# Editing a helical minibinder against a bacterial effector-binding domain

The surface this binder covers has an aromatic and aliphatic centre, bordered by a glutamate-rich helical stretch and loops carrying both charges. It belongs to a bacterial transcription activator effector binding domain-containing protein from the Terrabacteria group.

Target sequence: MVKLHNLRGIEISKFKAISSGEKTFEELFGKGGFSEWVEQHQRFIQNHIYEPVSFLWHEGDKETWGRGKNVLIYAVKDEVTPTDVKPYELIEFPGGLFLVGTGDETEGGDLNQTIDCMMSWIKQSDVFDYGDFPKSGMCNMPNPDGAFDQALGVSQQQVYLPLKYKEK

The binder has 75 residues in three helices, the first two facing the target.

Starting binder: SPSKRPVSYASASRLGMEAQRAIARRRRSPNYTPASRRLNEEVREARSSILKRVDAGDEGATEAEVEEVLELARQ

Predicted structure:
């Protein structure tokens, strides 16, 4: 069983976001891609005091996880308009209940094991079912930067799986 | 060896997001110099080279290459 750090439930409020739409990794993070565009337009990005502003949406199926089906979003300020974010999309993230876990991505662990462990937790729950969401779930980086990860001796990604309460 | 393994999709996700955090933080720094900008460009190019191969299904991209780029990003 993979070791999970900080397994917990949270409720995320709805927020306005810029979305890449479905993209490959190179289109998201490569030269001339979505992340470079966001870097050049940081003035639109909503500062979070507590949580990261970005989420990478993914499918939970190991065979298809991440392959050209990923969506990256960044929370944006209320005044941002659809024209401001061209050629990308302005969306409203609906919010909701999420199971959150932090997995060790260093040698010996991987994100797929973290996801599987969390899905098993949901399956065994008497209180929750797997919730509704456009993809299987999402992830981001829990630590401020890579130097922090290096000082901890781990490499971590944080996984968010949708929850809903079981009907009575 | 572990360092020669093909890049997993989890590692590609980490490479994309972690390097981007480093690039963005460096750009926000009051000490953002021409040298820092050149380093950011180097990280962007190295990341792009790996991710193009991963997206293409090219198993020649390795976990060792990912770690080299992340080490560069942390400078």

All structures and outcomes here are computed rather than measured, with each effect judged by comparing predicted interfaces. Each trial edits the parent, meaning the best design so far, and its edits carry forward only if it comes out ahead.

## 1. Ser11→Gln

Binder Ser11, on helix 1, has no steady contact with the target. With glutamine there, the design comes out about level with the parent in the prediction. The longer side chain only grazes target Glu105, probably too lightly to matter, and serine stays.

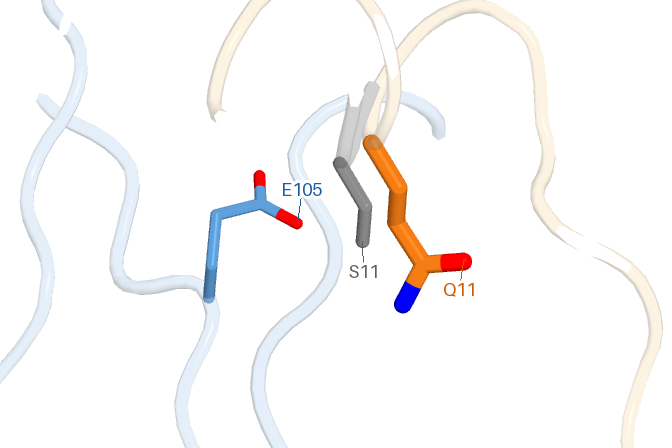
Ser11→Gln beside target Glu105, with the old side chain in gray, the new one in orange and target residues in blue. These views use one predicted model apiece and draw its polar contacts as dashes; the description keeps to bonds found in a majority of the models.

## 2. Gln20→His

Further along helix 1, Gln20 rests against target Ser35. Histidine comes out behind in the prediction. Its ring keeps that contact and adds hydrogen bonds to target Glu39 and Tyr74, so the contacts do not explain the setback.

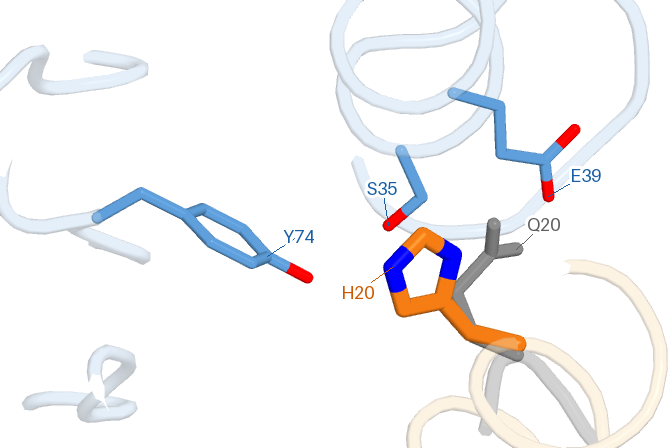
Gln20→His with target Ser35, Glu39 and Tyr74.

## 3. Arg21→Ile/Ile23→Trp/Glu45→Gln

On helix 1, Arg21 lies across target Met141, Pro144 and Asp145, bonds to the Asn143 backbone and pairs with Asp149, while Ile23 brushes target Glu39. On helix 2, Glu45 forms a salt bridge with target Lys31. The prediction puts this variant far behind. Ile21 and Gln45 give up those polar links, and Trp23 leans on target Glu39. Two hydrophobic side chains beside acidic residues may be a poor match, but no edit is isolated.

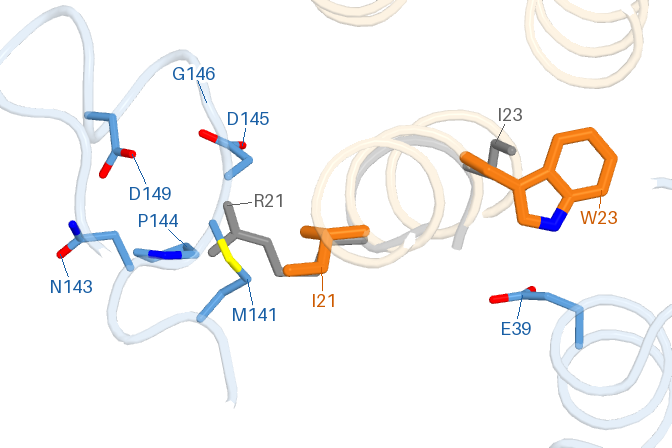
Arg21→Ile/Ile23→Trp near target Glu39, Met141, Asp145 and Asp149.

## 4. Glu45→Ser

Binder Glu45, the partner of target Lys31, now changes alone. The predicted result is essentially a tie, so glutamate remains. Serine makes no steady contact, which suggests that this salt bridge contributes little, as is common for charge pairs exposed to water.

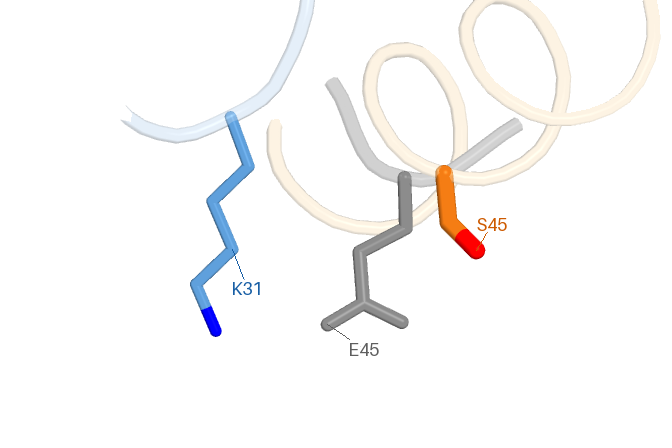
Glu45→Ser beside target Lys31.

## 5. Arg14→Ser/Arg47→Trp/Arg74→Asn

One arginine changes on each binder helix. Arg14 hydrogen-bonds to target Ser155, Arg47 lies against target Phe29 and bonds to its backbone, and Arg74 skims target Gln150. Together the edits come out far behind in the prediction. Both hydrogen bonds vanish, although Trp47 still meets Phe29, and binder Ala10 and Ser13 lose their bonds to target Gln157. The combined loss of polar anchors is a plausible cause.

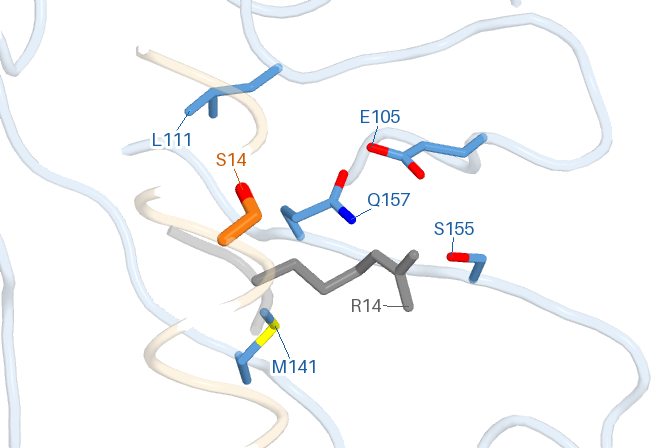
Arg14→Ser among target Glu105, Leu111, Met141, Ser155 and Gln157.

## 6. Pro2→Tyr/Ser48→Thr/Glu59→Arg

Binder Pro2 and Glu59 sit in loops without steady target contacts, and Ser48 on helix 2 hydrogen-bonds to target Glu26. This variant comes out ahead in the prediction and becomes the parent. Thr48 nestles against target Glu26 and Gly30 and bonds to the Lys31 backbone, while binder Arg14 gains a salt bridge to target Glu105. Threonine's methyl and hydroxyl may suit this spot, though the loop edits could contribute without touching the target.

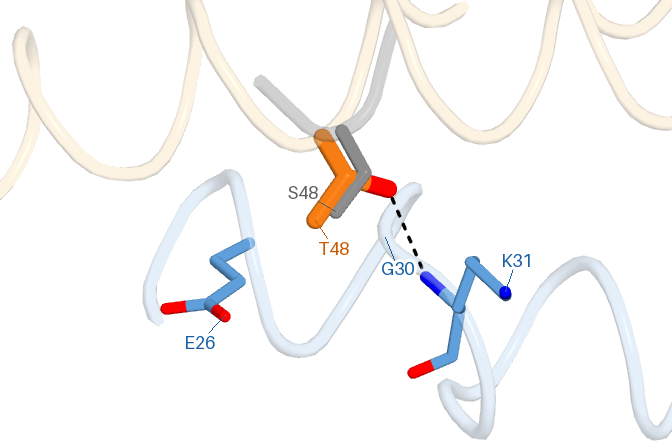
Ser48→Thr with target Glu26, Gly30 and Lys31.

## 7. Tyr2→Phe/Glu18→Asp/Leu51→Lys

Binder Tyr2 has no steady partner, Glu18 on helix 1 touches target Met141 near the like-charged Asp149, and Leu51 on helix 2 covers target Phe25 and Phe29. The variant falls far behind in the prediction. It cannot be placed reliably on the target, so its contacts are unknown. Putting lysine's charge against two phenylalanines is a likely, but unisolated, cause.

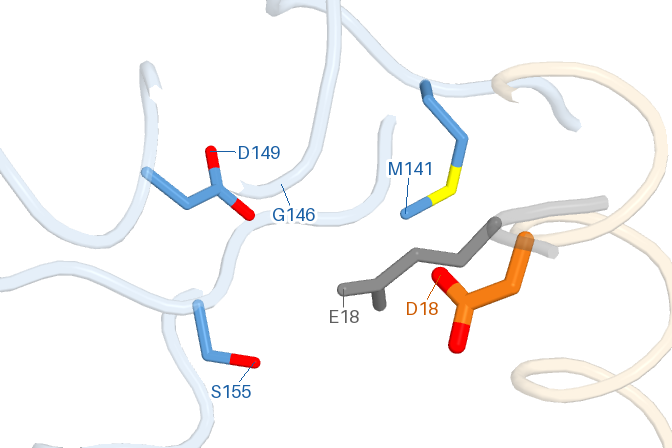
Glu18→Asp with target Met141, Gly146, Asp149 and Ser155.

## 8. Arg21→Asn/Arg27→Tyr/Arg74→Tyr

Binder Arg21 contacts target Met141, Pro144 and the Asn143 backbone. Arg27, also on helix 1, pairs with target Glu39, and Arg74 touches target Gln150. In the prediction, the replacements come out far behind. Both tyrosines find surface to lie on and Asn21 meets target Asp145, but the backbone bond and salt bridge disappear. Removing this much positive charge near acidic patches may be the cost.

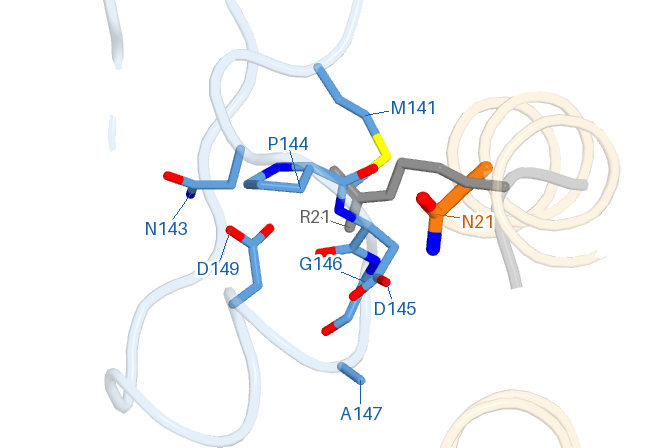
Arg21→Asn beside target Met141, Asn143, Pro144 and Asp145.

## 9. Tyr9→Asp/Arg21→Ala/Lys52→Arg

Tyr9, early in helix 1, lies against target Phe25 and Trp65. Binder Arg21 reaches the target loop around Pro144, and Lys52 on helix 2 touches target Glu26. The set comes out ahead in the prediction, and all three edits carry forward. Asp9 keeps both aromatic neighbours and bonds to the backbone of target Gly66, while Arg52 adds a salt bridge to Glu26. Either may help. Ala21 touches only target Asp145, so arginine is dispensable there in this combination.

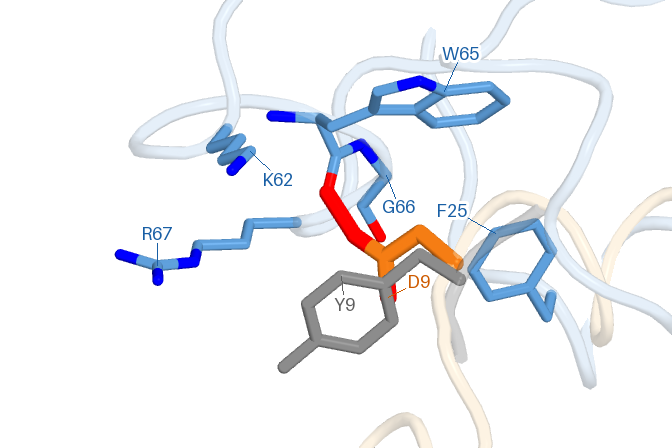
Tyr9→Asp with target Phe25, Trp65, Gly66 and Arg67.

## 10. Ser11→Asn/Arg44→Tyr/Asp55→Gln

Binder Ser11 still lacks a steady contact. On helix 2, Arg44 pairs with target Glu36 and Glu39, and Asp55 hydrogen-bonds to target Thr24 and the backbone of Phe25 and Glu26. The design comes out far behind in the prediction, with no trustworthy placement. Asp55 appears to cap the start of a target helix, a job that longer, neutral glutamine may do poorly. Losing the charge of Arg44 could also matter.

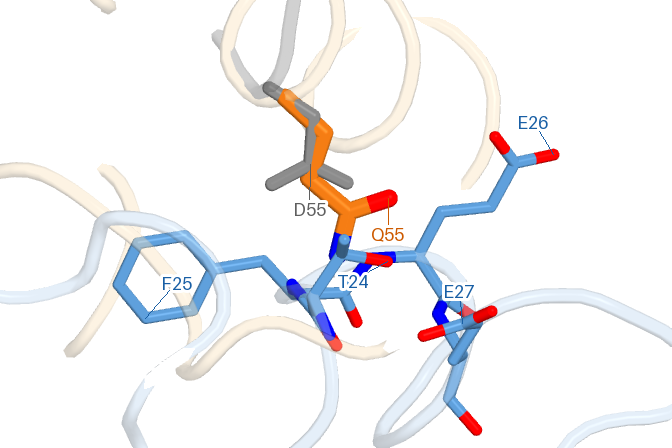
Asp55→Gln, laid onto the parent's pose, with target Thr24, Phe25, Glu26 and Glu27.

## 11. Tyr2→Leu/Arg47→Lys/Arg52→Leu

In this parent, binder Tyr2 touches target Glu107 and Gly108, Arg47 lies on and bonds to target Phe29, and Arg52 pairs with target Glu26. The edits leave the design behind in the prediction. Leu2 loses contact, Lys47 keeps only the backbone bond, and Leu52 touches Glu26 without a charge to offer it. Several small losses may add up.

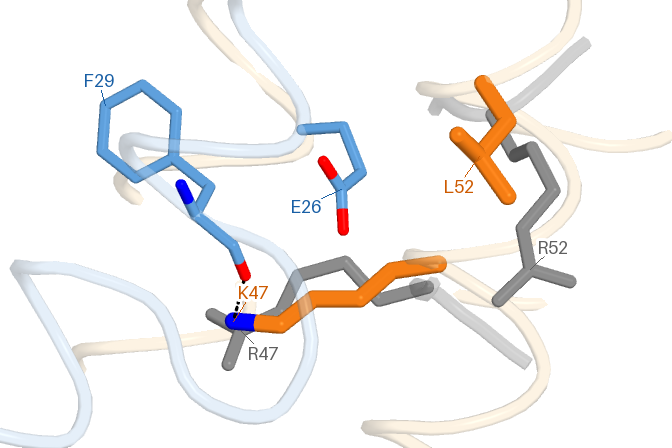
Arg47→Lys/Arg52→Leu with target Glu26 and Phe29.

## 12. Ser13→Tyr

Ser13 on helix 1 faces the hydrophobic centre, only just reaching target Phe25, Phe29, Leu56, Trp65 and Leu111. Tyrosine comes out ahead in the prediction and joins the parent. Its ring settles among target Phe29, Leu56, Trp65, Cys139, Asn140, Met141 and Gln157. The gain belongs to this edit alone, probably because it fills a pocket that serine leaves empty.

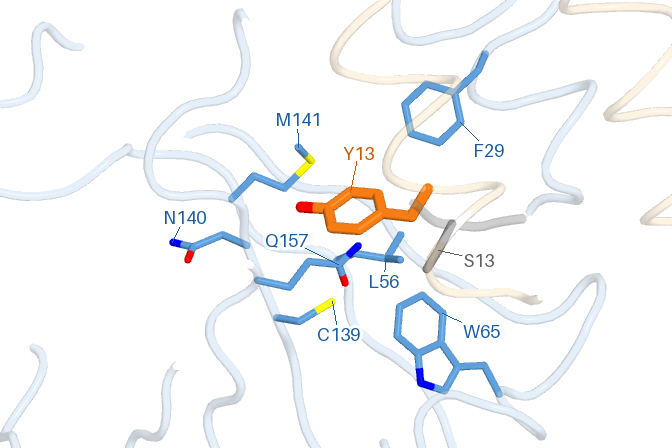
Ser13→Tyr among target Phe29, Leu56, Trp65, Cys139, Asn140, Met141 and Gln157.

## 13. Tyr13→Phe/Asp55→Ile/Gly57→Ser

Binder Tyr13 occupies that pocket, Asp55 bonds to target Thr24, Phe25 and Glu26, and loop residue Gly57 grazes target Arg67. The prediction places the variant far behind. Phe13 retains the pocket contacts and Ser57 changes little, but Ile55 loses the capping bonds, gaining only a backbone bond to Arg67. This again points to the cap, although tyrosine's hydroxyl is not tested separately.

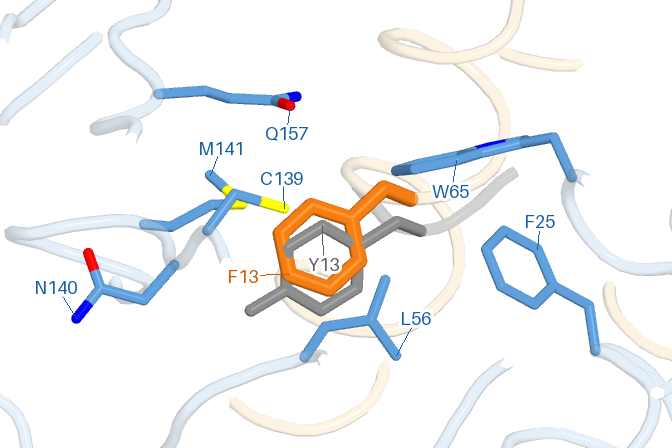
Tyr13→Phe with target Phe25, Leu56, Trp65, Met141 and Gln157.

## 14. Gly16→Phe

Gly16 on helix 1 makes faint contact with target Phe29. This single edit comes out far behind in the prediction. The new ring reaches target Phe29 and Ser35, but binder Met17, Glu18 and Gln20 lose their contacts with target Phe29, Met141 and Ser35, respectively. The bulk probably wedges the helix away from the surface.

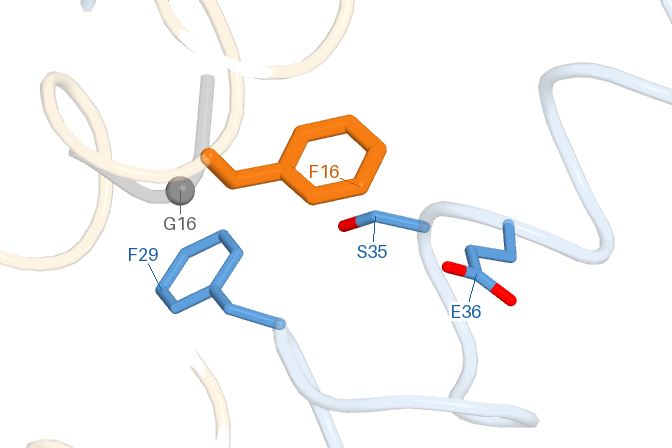
Gly16→Phe beside target Phe29, Ser35 and Glu36.

## 15. Thr48→Met

Binder Thr48 touches target Glu26 and bonds to the Lys31 backbone. With methionine, the design trails the parent in the prediction. The Glu26 contact survives but the hydrogen bond does not, suggesting that a short hydroxyl-bearing side chain serves better here than a long nonpolar one.

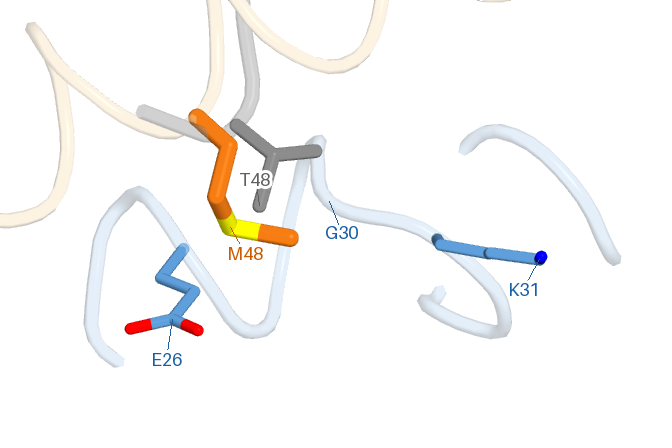
Thr48→Met with target Glu26, Gly30 and Lys31.

## 16. Tyr2→Pro/Ala10→Ser/Leu51→Phe

Binder Tyr2 touches target Glu107, Ala10 sits against target Trp65 and bonds through its backbone to Gln157, and Leu51 covers target Phe25, Glu26 and Phe29. The combination comes out behind in the prediction. Pro2 loses contact, Ser10 trades Trp65 for target Glu105 and Asp110, and Phe51 finds no new partners. Binder Asp9 and Arg47 also stop packing against Trp65 and Phe29, respectively, so poorer coverage of the aromatic centre may be responsible.

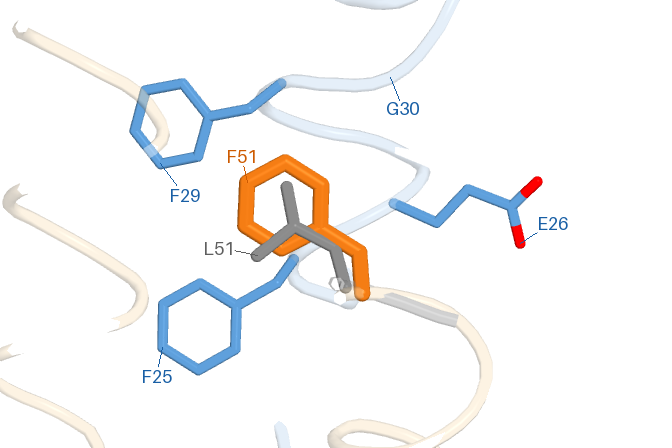
Leu51→Phe with target Phe25, Glu26, Phe29 and Gly30.

## 17. Gln20→Met

Binder Gln20 now lies along target Ser35 and Glu36 and hydrogen-bonds to Glu39. Methionine lands far behind in the prediction. It touches all three residues but cannot donate a hydrogen bond, and its nonpolar side chain probably suits this acidic patch poorly.

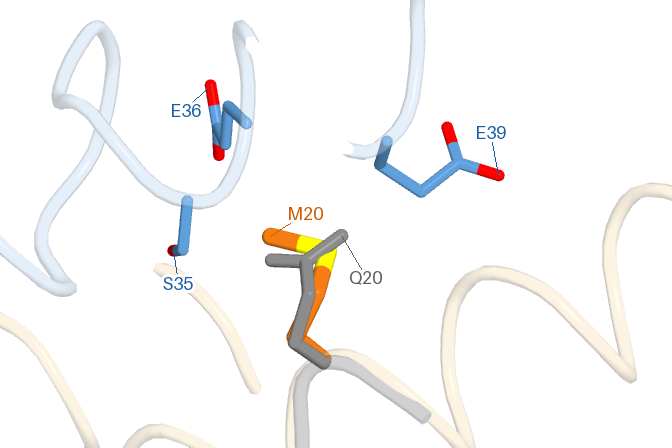
Gln20→Met with target Ser35, Glu36 and Glu39.

## 18. Gln20→Glu/Arg47→Asn/Arg52→Tyr

Binder Gln20 bonds to target Glu39, Arg47 engages target Phe29 and pairs with Glu36, and Arg52 pairs with target Glu26. The variant comes out far behind in the prediction. Glu20 retains only target Ser35, Asn47 only the Phe29 backbone bond, and Tyr52 an uncharged contact with Glu26. All three edits make the binder more negative opposite target glutamates, a likely shared cause.

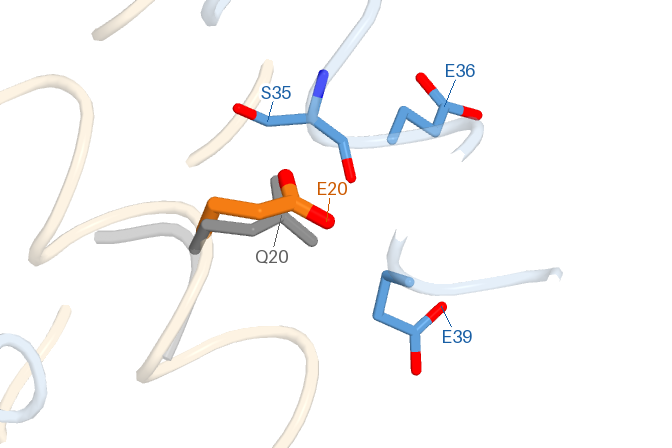
Gln20→Glu with target Ser35, Glu36 and Glu39.

## What this target wants from a binder

The best design comes from trial 12 and carries Pro2→Tyr/Tyr9→Asp/Ser13→Tyr/Arg21→Ala/Ser48→Thr/Lys52→Arg/Glu59→Arg. It comes out far ahead of the start in the prediction, with a confidently modelled interface.

Final binder: SYSKRPVSDASAYRLGMEAQAAIARRRRSPNYTPASRRLNEEVREARTSILRRVDAGDRGATEAEVEEVLELARQ

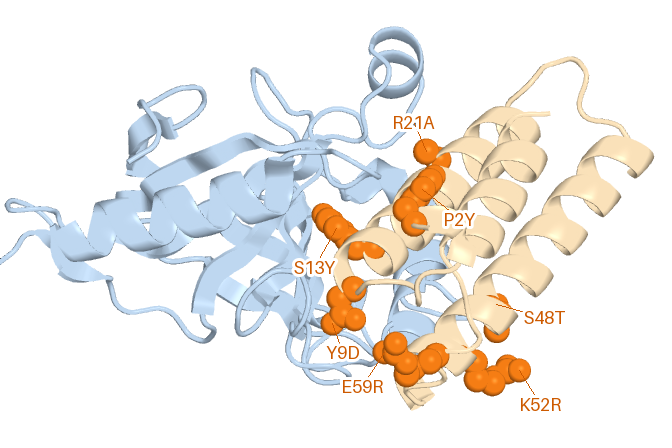
The final complex, with the target in pale blue, the binder in pale orange and side chains that differ from the start as orange spheres.

At the centre, the predictions favor tyrosine at binder position 13, filling the pocket lined by target Phe29, Leu56, Trp65 and Met141. They favor glycine over a bulky ring at position 16. Binder Ala10, Met17 and Leu51 supply nonpolar cover nearby, though none is tested alone.

Around the rim, the predictions favor specific polar groups: glutamine at binder position 20 facing target Glu39, and threonine at 48 bonding to the target backbone. Combined edits also point, less firmly, to aspartate at 55 as a helix cap and to arginines at 14, 27, 44, 47 and 52 opposite target glutamates. Positions 11 and 45 each tolerate a polar swap, and position 21 can be alanine.

The changes to avoid, on these predictions, are bulk at binder position 16, histidine or methionine at 20 and methionine at 48. A charge at 51, loss of the cap at 55 and removal of several rim arginines at once are probably costly too.